Side-chain swaps in a nanobody designed against Cas2

The target is the CRISPR-associated endoribonuclease Cas2 from Planctomycetota.

Target sequence: MSRYVAAYDIARNSRRDRVARILREYGRRVQRSVFEIDIDPEDLNDLQLRIGSLLARDDRFDFFPIDVRFPQRRLSWQRNPLVDSCVIVIG

Starting nanobody, numbered sequentially along the chain: QVQLVESGGGLVQAGGSLRLSCAASGITSSIAYMAWYRQDPGKQRALVARITIRGYIRYDDSVKGRFTISRDNAKNTVHLQMNSLKPEDTAVYYCNAETKYTDDEYWGQGTQVTVSS

This is the structural model for those sequences.
């Protein structure tokens, strides 16, 4: 099981909504265009292909790995109590 | 109208078990994930366990090995099997769900779990 931040910049609403629907299968939205997901490493390539098939030339999408060994190092502001993570709330 | 109804809470002795259940009704689309949160007095709600439509599960570290989350996608039902209960597990437990096609998020009314020593 690996954990990622998925972050994107997609201009067209229909493509953006389809990307979000896929990412909800693996995790939860944490910002307007940012998800935190859990995925088995063997499934990541398929997820990359599904996302890539939806992106237009000027869209941006990244997966940033999360080091799950040190969850207390995550910091956030104005944490929504409905967000699932082990973070220190600032504000 | 979507409603989440929790059941199975109550008073139990330390070392005992409870099974929480949450049934979602009025849902017209697939549920992307279902979860259990807990709330201690004066604190924010904290994730206990979450399961996605693809079966990816996350547990809070304090409950790993003692609690098991499961869901029945056909019935839109989630369960939390709580074993080896400790007094620090005492809290109000809330069911949470989010649909796949929208950002609509739903909460139950909560069920009290009290673990006595």
């Amino acid at each position: 099981m690996s954990r990622y931040v998925a972050a994107y910049d997609i201009a067209r609403n229909s493509r953006r909504d389809r990307v979000a629907r896929i990412l909800r299968e693996y995790g939860r939205r944490v910002q307007r265009s940012v998800f935190e997901i859990d995925i088995d490493p063997e499934d990541l390539n398929d997820l990359q292909l599904r996302i890539g098939s939806l992106l237009a030339r000027d869209d941006r999408f990244d997966f940033f790995p999360i080091d799950v060994r040190f969850p207390q190092r995550r910091l956030s502001w104005q944490r929504n109590p409905l967000v699932d993570s082990c973070v220190i709330v600032i504000g | 109208q979507v409603q989440l109804v929790e059941s199975g809470g109550g008073l139990v002795q330390a070392g005992g078990s409870l099974r929480l259940s949450c049934a979602a009704s009025g849902i017209t689309s697939s549920i992307a994930y279902m979860a259990w949160y807990r709330q201690d007095p004066g604190k924010q709600r904290a994730l206990v366990a979450r399961i996605t439509i693809r079966g990816y599960i996350r547990y809070d570290d304090s409950v790993k090995g003692r609690f098991t989350i499961s869901r029945d996608n056909a019935k839109n039902t989630v369960h939390l099997q709580m074993n080896s209960l400790k007094p620090e597990d005492t809290a109000v437990y809330y069911c949470n769900a989010e649909t796949k096609y929208t950002d609509d998020e739903y909460w139950g009314q909560g069920t009290q779990v009290t673990v006595s020593s």

All structures and binding outcomes are computed predictions, not laboratory measurements.

Trial 1 puts aspartate in place of the binder's Arg54, glycine in place of Arg58 and isoleucine in place of Tyr101. Predicted interaction is strongly disfavoured relative to the template, the best design so far, and no reliable pose emerges. In the template, Arg54 forms a salt bridge with target Glu25, Arg58 pairs with target Glu36, Asp38 and Asp84, and Tyr101 rests on target Arg21. Removing both positive charges and adding an acid near Glu25 may be responsible.

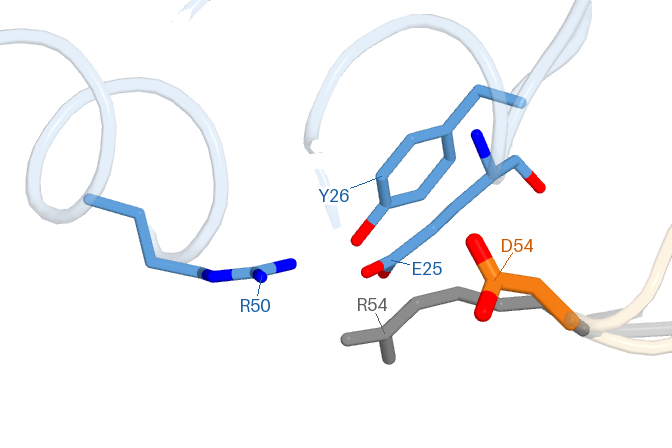
Aspartate (orange) in place of Arg54 (gray), overlaid on the template's pose beside target Glu25, Tyr26 and Arg50 (blue). Dashes in these pictures mark polar contacts in a single prediction; only those that persist from model to model count as bonds in the text.

Trial 2 has isoleucine in place of Arg54 and glycine in place of both Asp103 and Glu105. This binder is a much weaker predicted hit than the template, and its position is uncertain. All three original residues form salt bridges, the acids reaching target Arg24, Arg29 and Arg28 from CDR3. None of the replacements can pair with a charge.

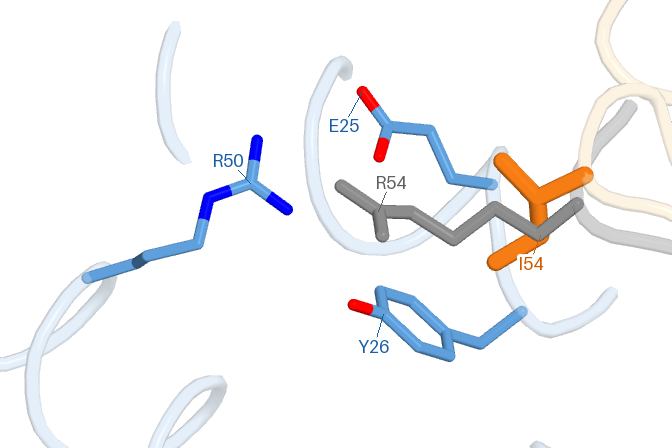
Isoleucine in place of Arg54, overlaid near target Glu25, Tyr26 and Arg50.

Trial 3 tests arginine in place of Tyr33 and serine in place of both Thr52 and Arg54. Modelled binding improves, and the variant becomes the template. The pose shifts. Whereas Tyr33 contacted target Arg28, Arg33 hydrogen-bonds to the backbone of target Arg24 and Gly27, despite the like charge of Arg28 nearby. Both CDR2 serines hydrogen-bond to target Glu25, and binder Arg50 gains bonds to the target backbone. This polar network plausibly outweighs the lost Arg54 salt bridge, though no single swap can be credited.

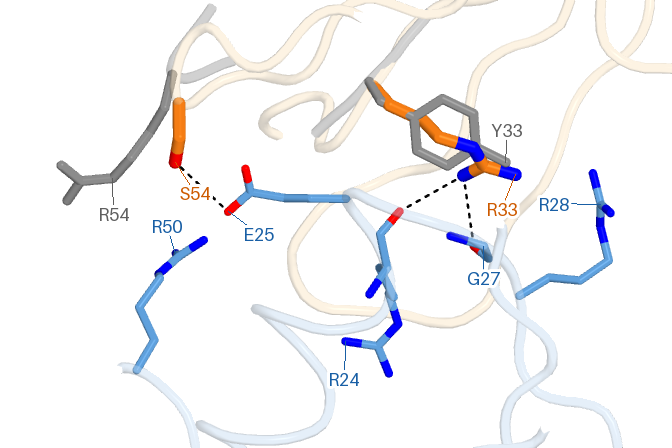
Serine in place of Arg54 and arginine in place of Tyr33, with the old binder laid onto the new pose near target Arg24, Glu25, Gly27 and Arg28.

Trial 4 puts tyrosine in place of Arg58. Predicted interaction is favoured, and the swap is carried forward. In the shifted pose, the arginine touches target Met1 and Ile39 and pairs with Asp40. The tyrosine lies across target Asp38, Ile39 and Asp40, while binder Arg50 gains a salt bridge to Asp38. The ring's fit along this stretch appears to be worth more than the charge it replaces.

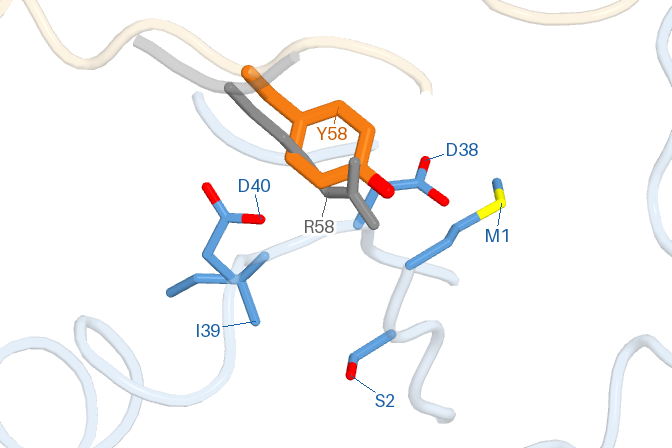
Tyrosine in place of Arg58, beside target Met1, Asp38, Ile39 and Asp40.

Trial 5 has tyrosine in place of binder Arg50 and methionine in place of Ile53. The result is a far weaker predicted hit, without a dependable pose. Arg50 links the backbone of target Tyr26 to the acid of Asp38, a span of polar bonds that tyrosine is unlikely to reproduce. Ile53 rests against target Glu25, so its replacement could also contribute.

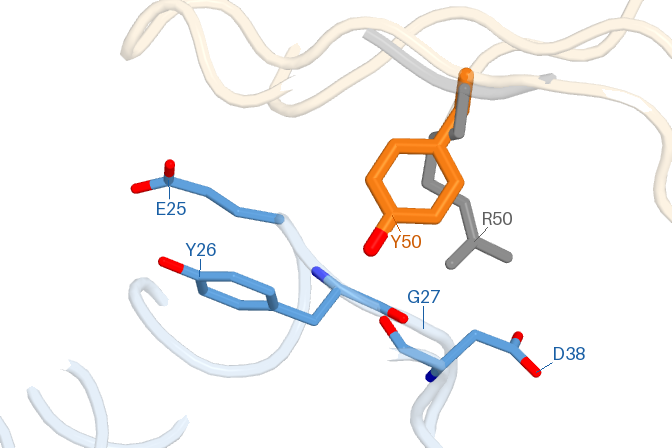
Tyrosine in place of binder Arg50, overlaid near target Glu25, Tyr26, Gly27 and Asp38.

Trial 6 tests glycine in place of Ala32 and glutamate in place of Tyr101. Computed binding worsens sharply. Glu101 trades ring packing for a salt bridge with target Arg21, but Gly32 loses the alanine's contact with target Arg24, and neighbouring Arg33 loses its backbone hydrogen bonds. The new charge pair apparently cannot offset a loosened CDR1.

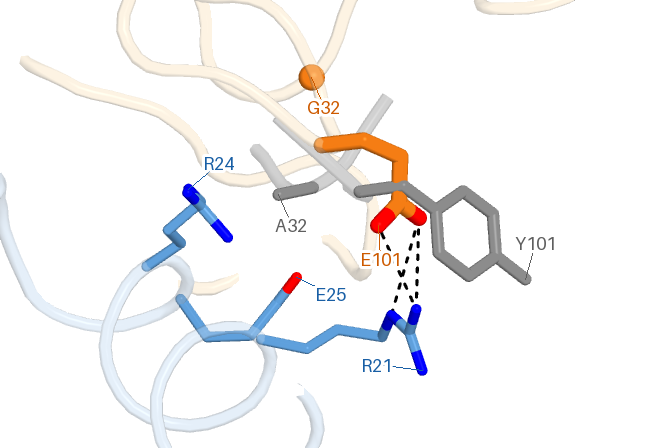
Glutamate in place of Tyr101 and glycine in place of Ala32, near target Arg21, Arg24 and Glu25.

Trial 7 puts phenylalanine in place of Tyr56. Predicted interaction is essentially unaffected, and the template is retained. The ring still lies against target Tyr26 and Asp43, but the contact with Ile39 and the hydrogen bonds to Asp40 and Asp43 disappear. The hydroxyl therefore seems dispensable, perhaps helped by new contacts elsewhere.

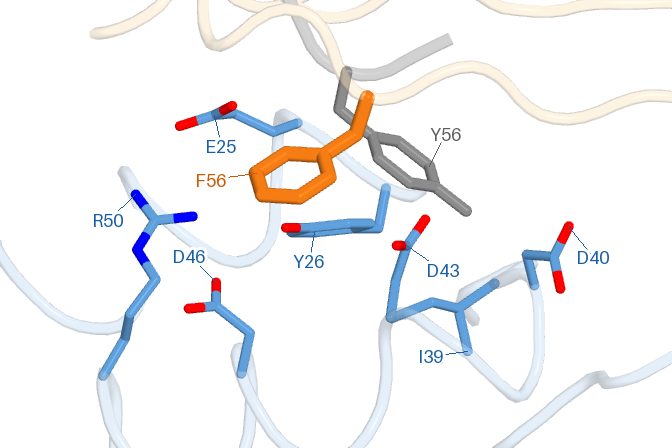
Phenylalanine in place of Tyr56, among target Tyr26, Ile39, Asp40 and Asp43.

Trial 8 has tyrosine in place of both Thr102 and Asp103. This binder is predicted to be a much weaker hit and cannot be placed reliably. In the template, the Thr102 backbone bonds to target Arg24, and Asp103 pairs with both Arg24 and Arg29. Two bulky rings remove that charge and may crowd the loop.

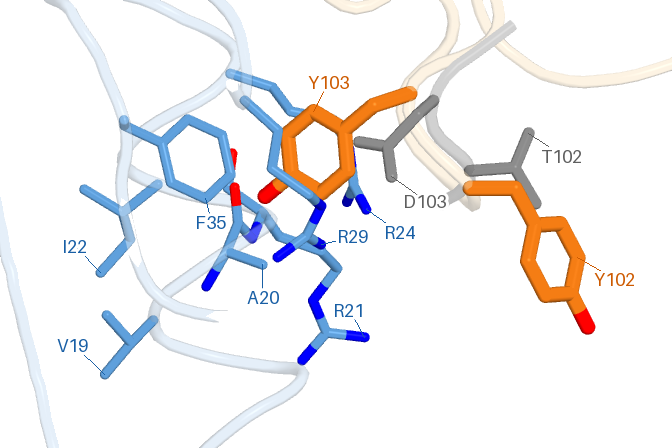
Tyrosines in place of Thr102 and Asp103, overlaid near target Arg21, Arg24 and Arg29.

Trial 9 tests histidine in place of Ala32, arginine in place of Tyr58 and glycine in place of Glu98. Modelled binding falls steeply, leaving no clear pose. The variant undoes the gain of trial 4, enlarges a small residue lying against target Arg24 and removes the Glu98 salt bridge to that arginine. These effects cannot be separated.

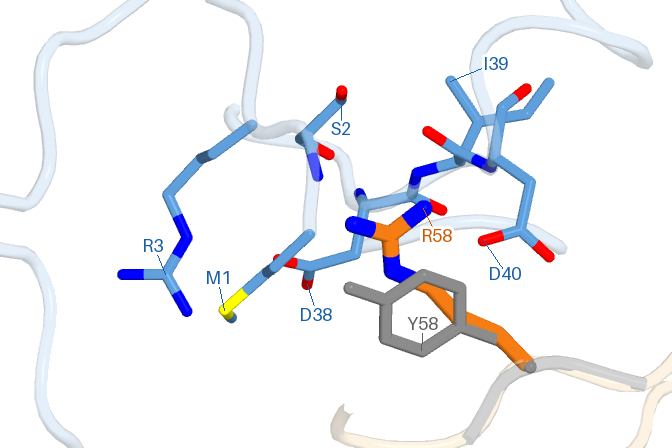
Arginine in place of Tyr58, overlaid near target Asp38, Ile39 and Asp40.

Trial 10 puts glutamine in place of Glu98. Predicted interaction is strongly disfavoured, and the pose becomes uncertain. Glutamine keeps roughly the shape of glutamate but cannot form its salt bridge with target Arg24. A long side chain without the charge may fit poorly here, although this does not show that the bridge itself is required.

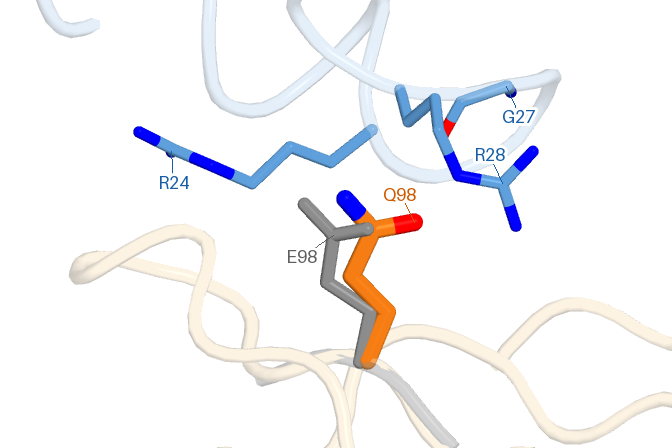
Glutamine in place of Glu98, overlaid near target Arg24, Gly27 and Arg28.

Trial 11 has serine in place of Arg33, phenylalanine in place of Tyr56 and proline in place of Asp103. It gives a far weaker predicted hit with no settled position. Phe56 was tolerated alone, so suspicion falls on the other swaps. Serine is probably too short to reach the target backbone as Arg33 does, and proline cannot pair with target Arg24 and Arg29.

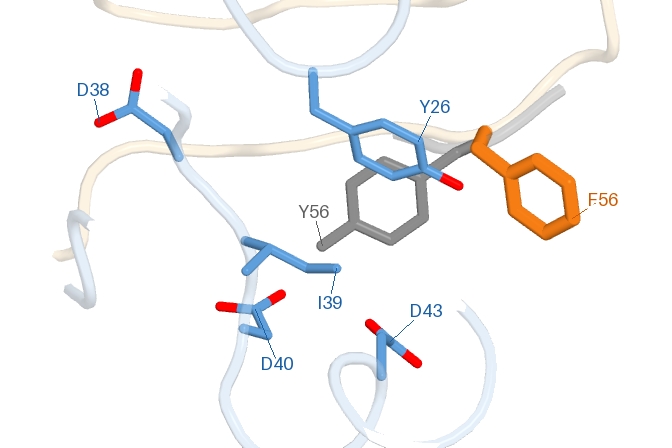
Phenylalanine in place of Tyr56, overlaid near target Tyr26, Ile39, Asp40 and Asp43.

Trial 12 tests alanine in place of Glu105. Computed binding worsens greatly, and no reliable pose remains. Glu105 forms a salt bridge with target Arg28, which also sits close to the binder's Arg33 and Arg50. The acid may both anchor CDR3 and temper this cluster of positive charge.

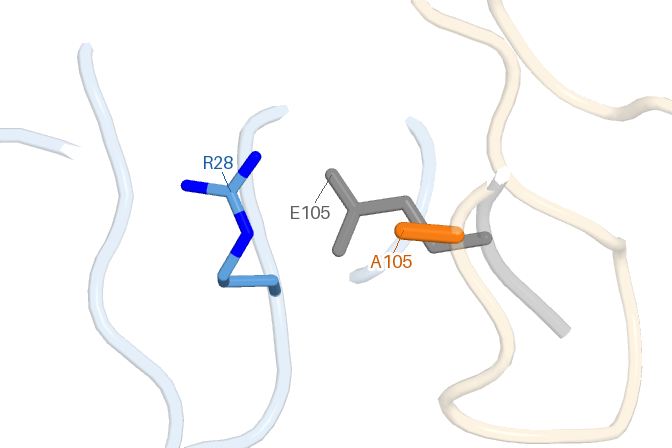
Alanine in place of Glu105, overlaid near target Arg28.

Trial 13 puts proline in place of Thr102. Interaction is predicted to be strongly disfavoured, with the binder's placement unresolved. Thr102 bonds to target Arg24 through its main chain. Proline lacks an amide hydrogen and restricts backbone angles, so it may distort this part of CDR3.

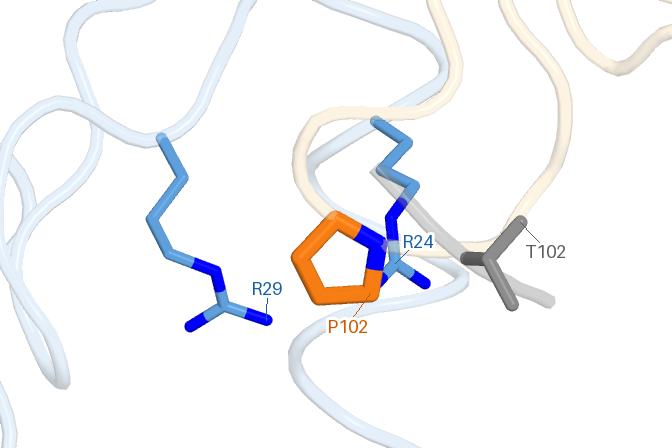
Proline in place of Thr102, overlaid near target Arg24 and Arg29.

Trial 14 has threonine in place of Ser52, arginine in place of Ser54 and tryptophan in place of Tyr58. The binder is a much weaker predicted hit and lacks a trustworthy pose. Both serines that bond to target Glu25 are replaced, and the larger indole may not fit where tyrosine lies along target Asp38 to Asp40. This trial alone cannot assign the loss.

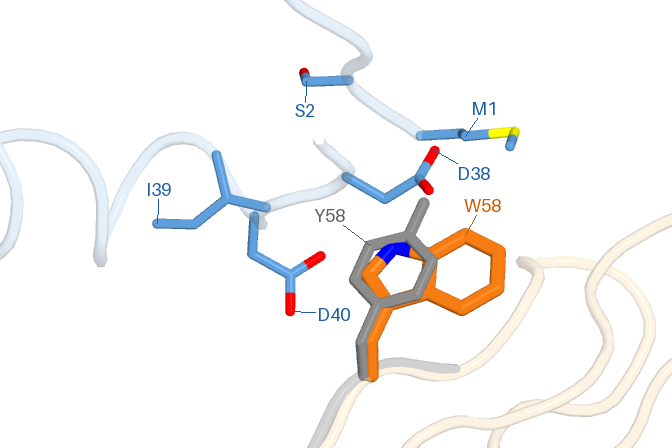
Tryptophan in place of Tyr58, overlaid near target Asp38, Ile39 and Asp40.

Trial 15 tests proline in place of Arg33, valine in place of Ile53 and proline in place of Tyr58. Modelled binding drops sharply, and no pose is well supported. The prolines remove the side chains that bond to the target backbone at Arg24 and Gly27 and cover target Ile39, and they may strain both loops. Valine shortens a residue touching target Glu25.

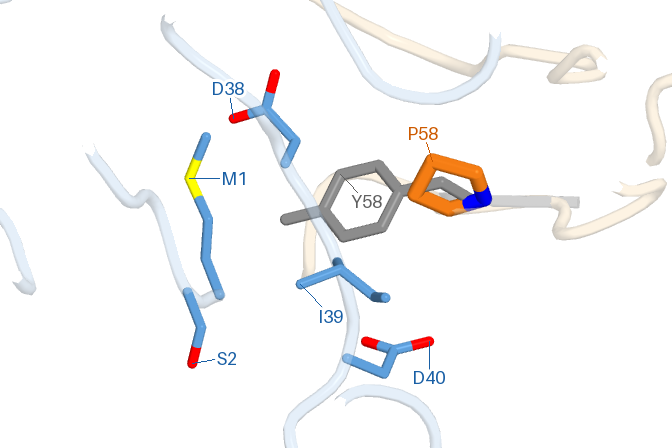
Proline in place of Tyr58, overlaid near target Asp38, Ile39 and Asp40.

Trial 16 puts glycine in place of Glu98 and asparagine in place of Thr99. Predicted interaction is favoured, and this variant becomes the template. Gly98 gives up the salt bridge to target Arg24 and makes no stable contact, while Asn99, like the threonine, only grazes Arg24. Binder Arg50 exchanges its salt bridge with target Asp38 for backbone bonds at Glu25 and Asp38. The contacts do not clearly explain the gain, which might come from a change in CDR3 conformation. Evidently the lost charge alone does not account for trial 10.

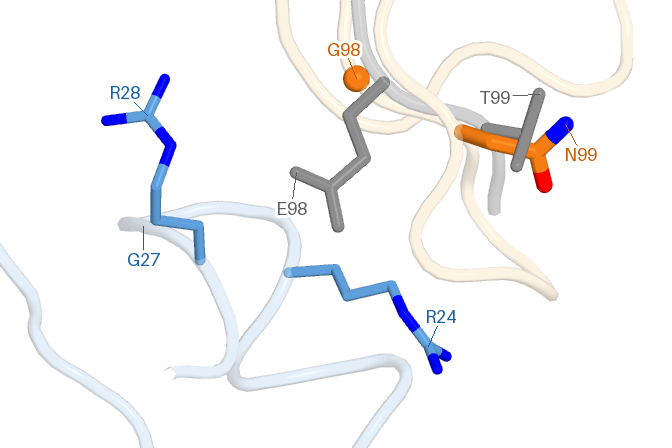
Glycine in place of Glu98 and asparagine in place of Thr99, near target Arg24, Gly27 and Arg28.

Trial 17 has threonine in place of Ser52, arginine in place of Ser54 and aspartate in place of Asn99. The predicted hit is comparable to the template, which is retained. Thr52 and Arg54 replace hydrogen bonds to target Glu25 with packing, Arg54 approaches the like charge of target Arg50, and Asp99 stays marginal. This tolerance points to Trp58 as the likelier problem in trial 14 and Arg33 as the likelier benefit in trial 3, although the backgrounds differ.

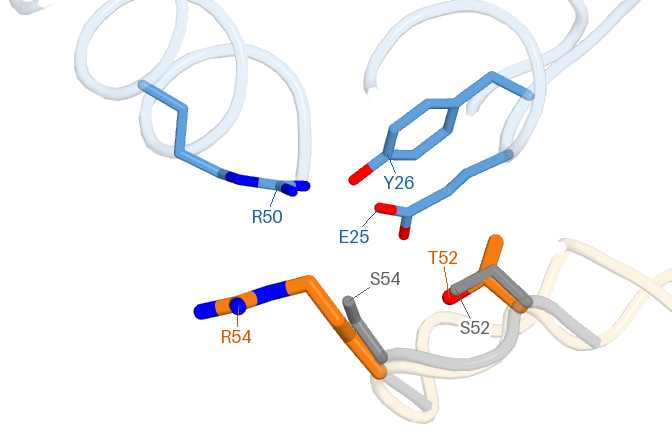
Arginine in place of Ser54 and threonine in place of Ser52, beside target Glu25, Tyr26 and Arg50.

Trial 18 tests arginine in place of Tyr101 and glutamate in place of Asp103. Computed binding worsens greatly, with no dependable pose. Arg101 would bring a like charge to target Arg21, where the tyrosine ring rests. Glu103 keeps its charge, but its extra length may misalign the salt bridges to target Arg24 and Arg29.

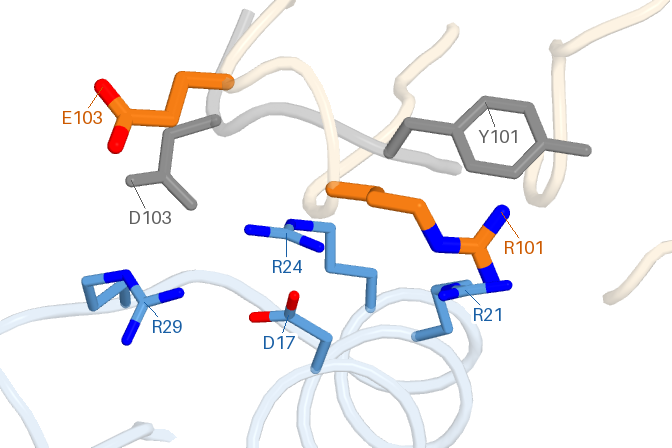
Arginine in place of Tyr101 and glutamate in place of Asp103, overlaid near target Arg21, Arg24 and Arg29.

The best design overall comes from trial 16 and carries Arg33, Ser52, Ser54, Tyr58, Gly98 and Asn99. Its interface is modelled with confidence, and its predicted binding is far better than that of the starting nanobody.

Final sequence: QVQLVESGGGLVQAGGSLRLSCAASGITSSIARMAWYRQDPGKQRALVARISISGYIYYDDSVKGRFTISRDNAKNTVHLQMNSLKPEDTAVYYCNAGNKYTDDEYWGQGTQVTVSS

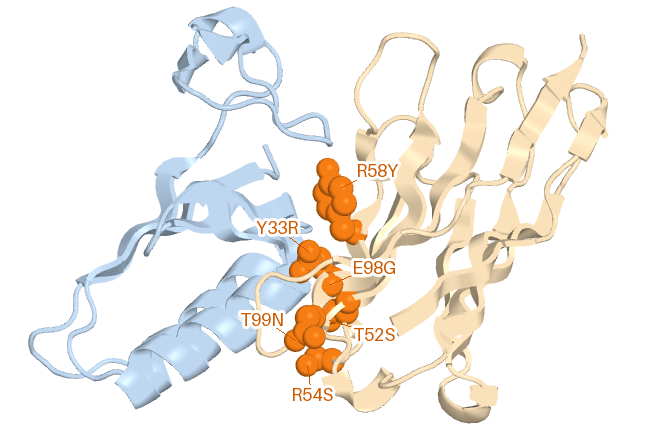
The final complex, with the target in pale blue, the binder in pale orange and side chains that differ from the start as orange spheres.

Against this target, the predictions favour acids in CDR3 facing the target's arginines. Glu105 opposite Arg28 is supported by a single swap, and Asp103 between Arg24 and Arg29 by combined swaps only. They also favour arginines at binder positions 33 and 50 to hydrogen-bond to the target backbone from Arg24 to Gly27, tyrosine at 58 along target Asp38 and Ile39, and an aromatic ring at 56 against target Tyr26. Serines at 52 and 54 suit target Glu25, though threonine and arginine are tolerated, and glycine at 98 is favoured together with asparagine at 99. Framework residues Tyr37, Gln44, Arg45 and Trp107, left untested, contact the target loop from Pro81 to Asp84.

The predictions argue against alanine at 105, proline at 102 and glutamine at 98. With less certainty, because these swaps came in groups, they also discourage tryptophan or proline at 58 and the replacement of Ala32 or Tyr101, which rest on target Arg24 and Arg21.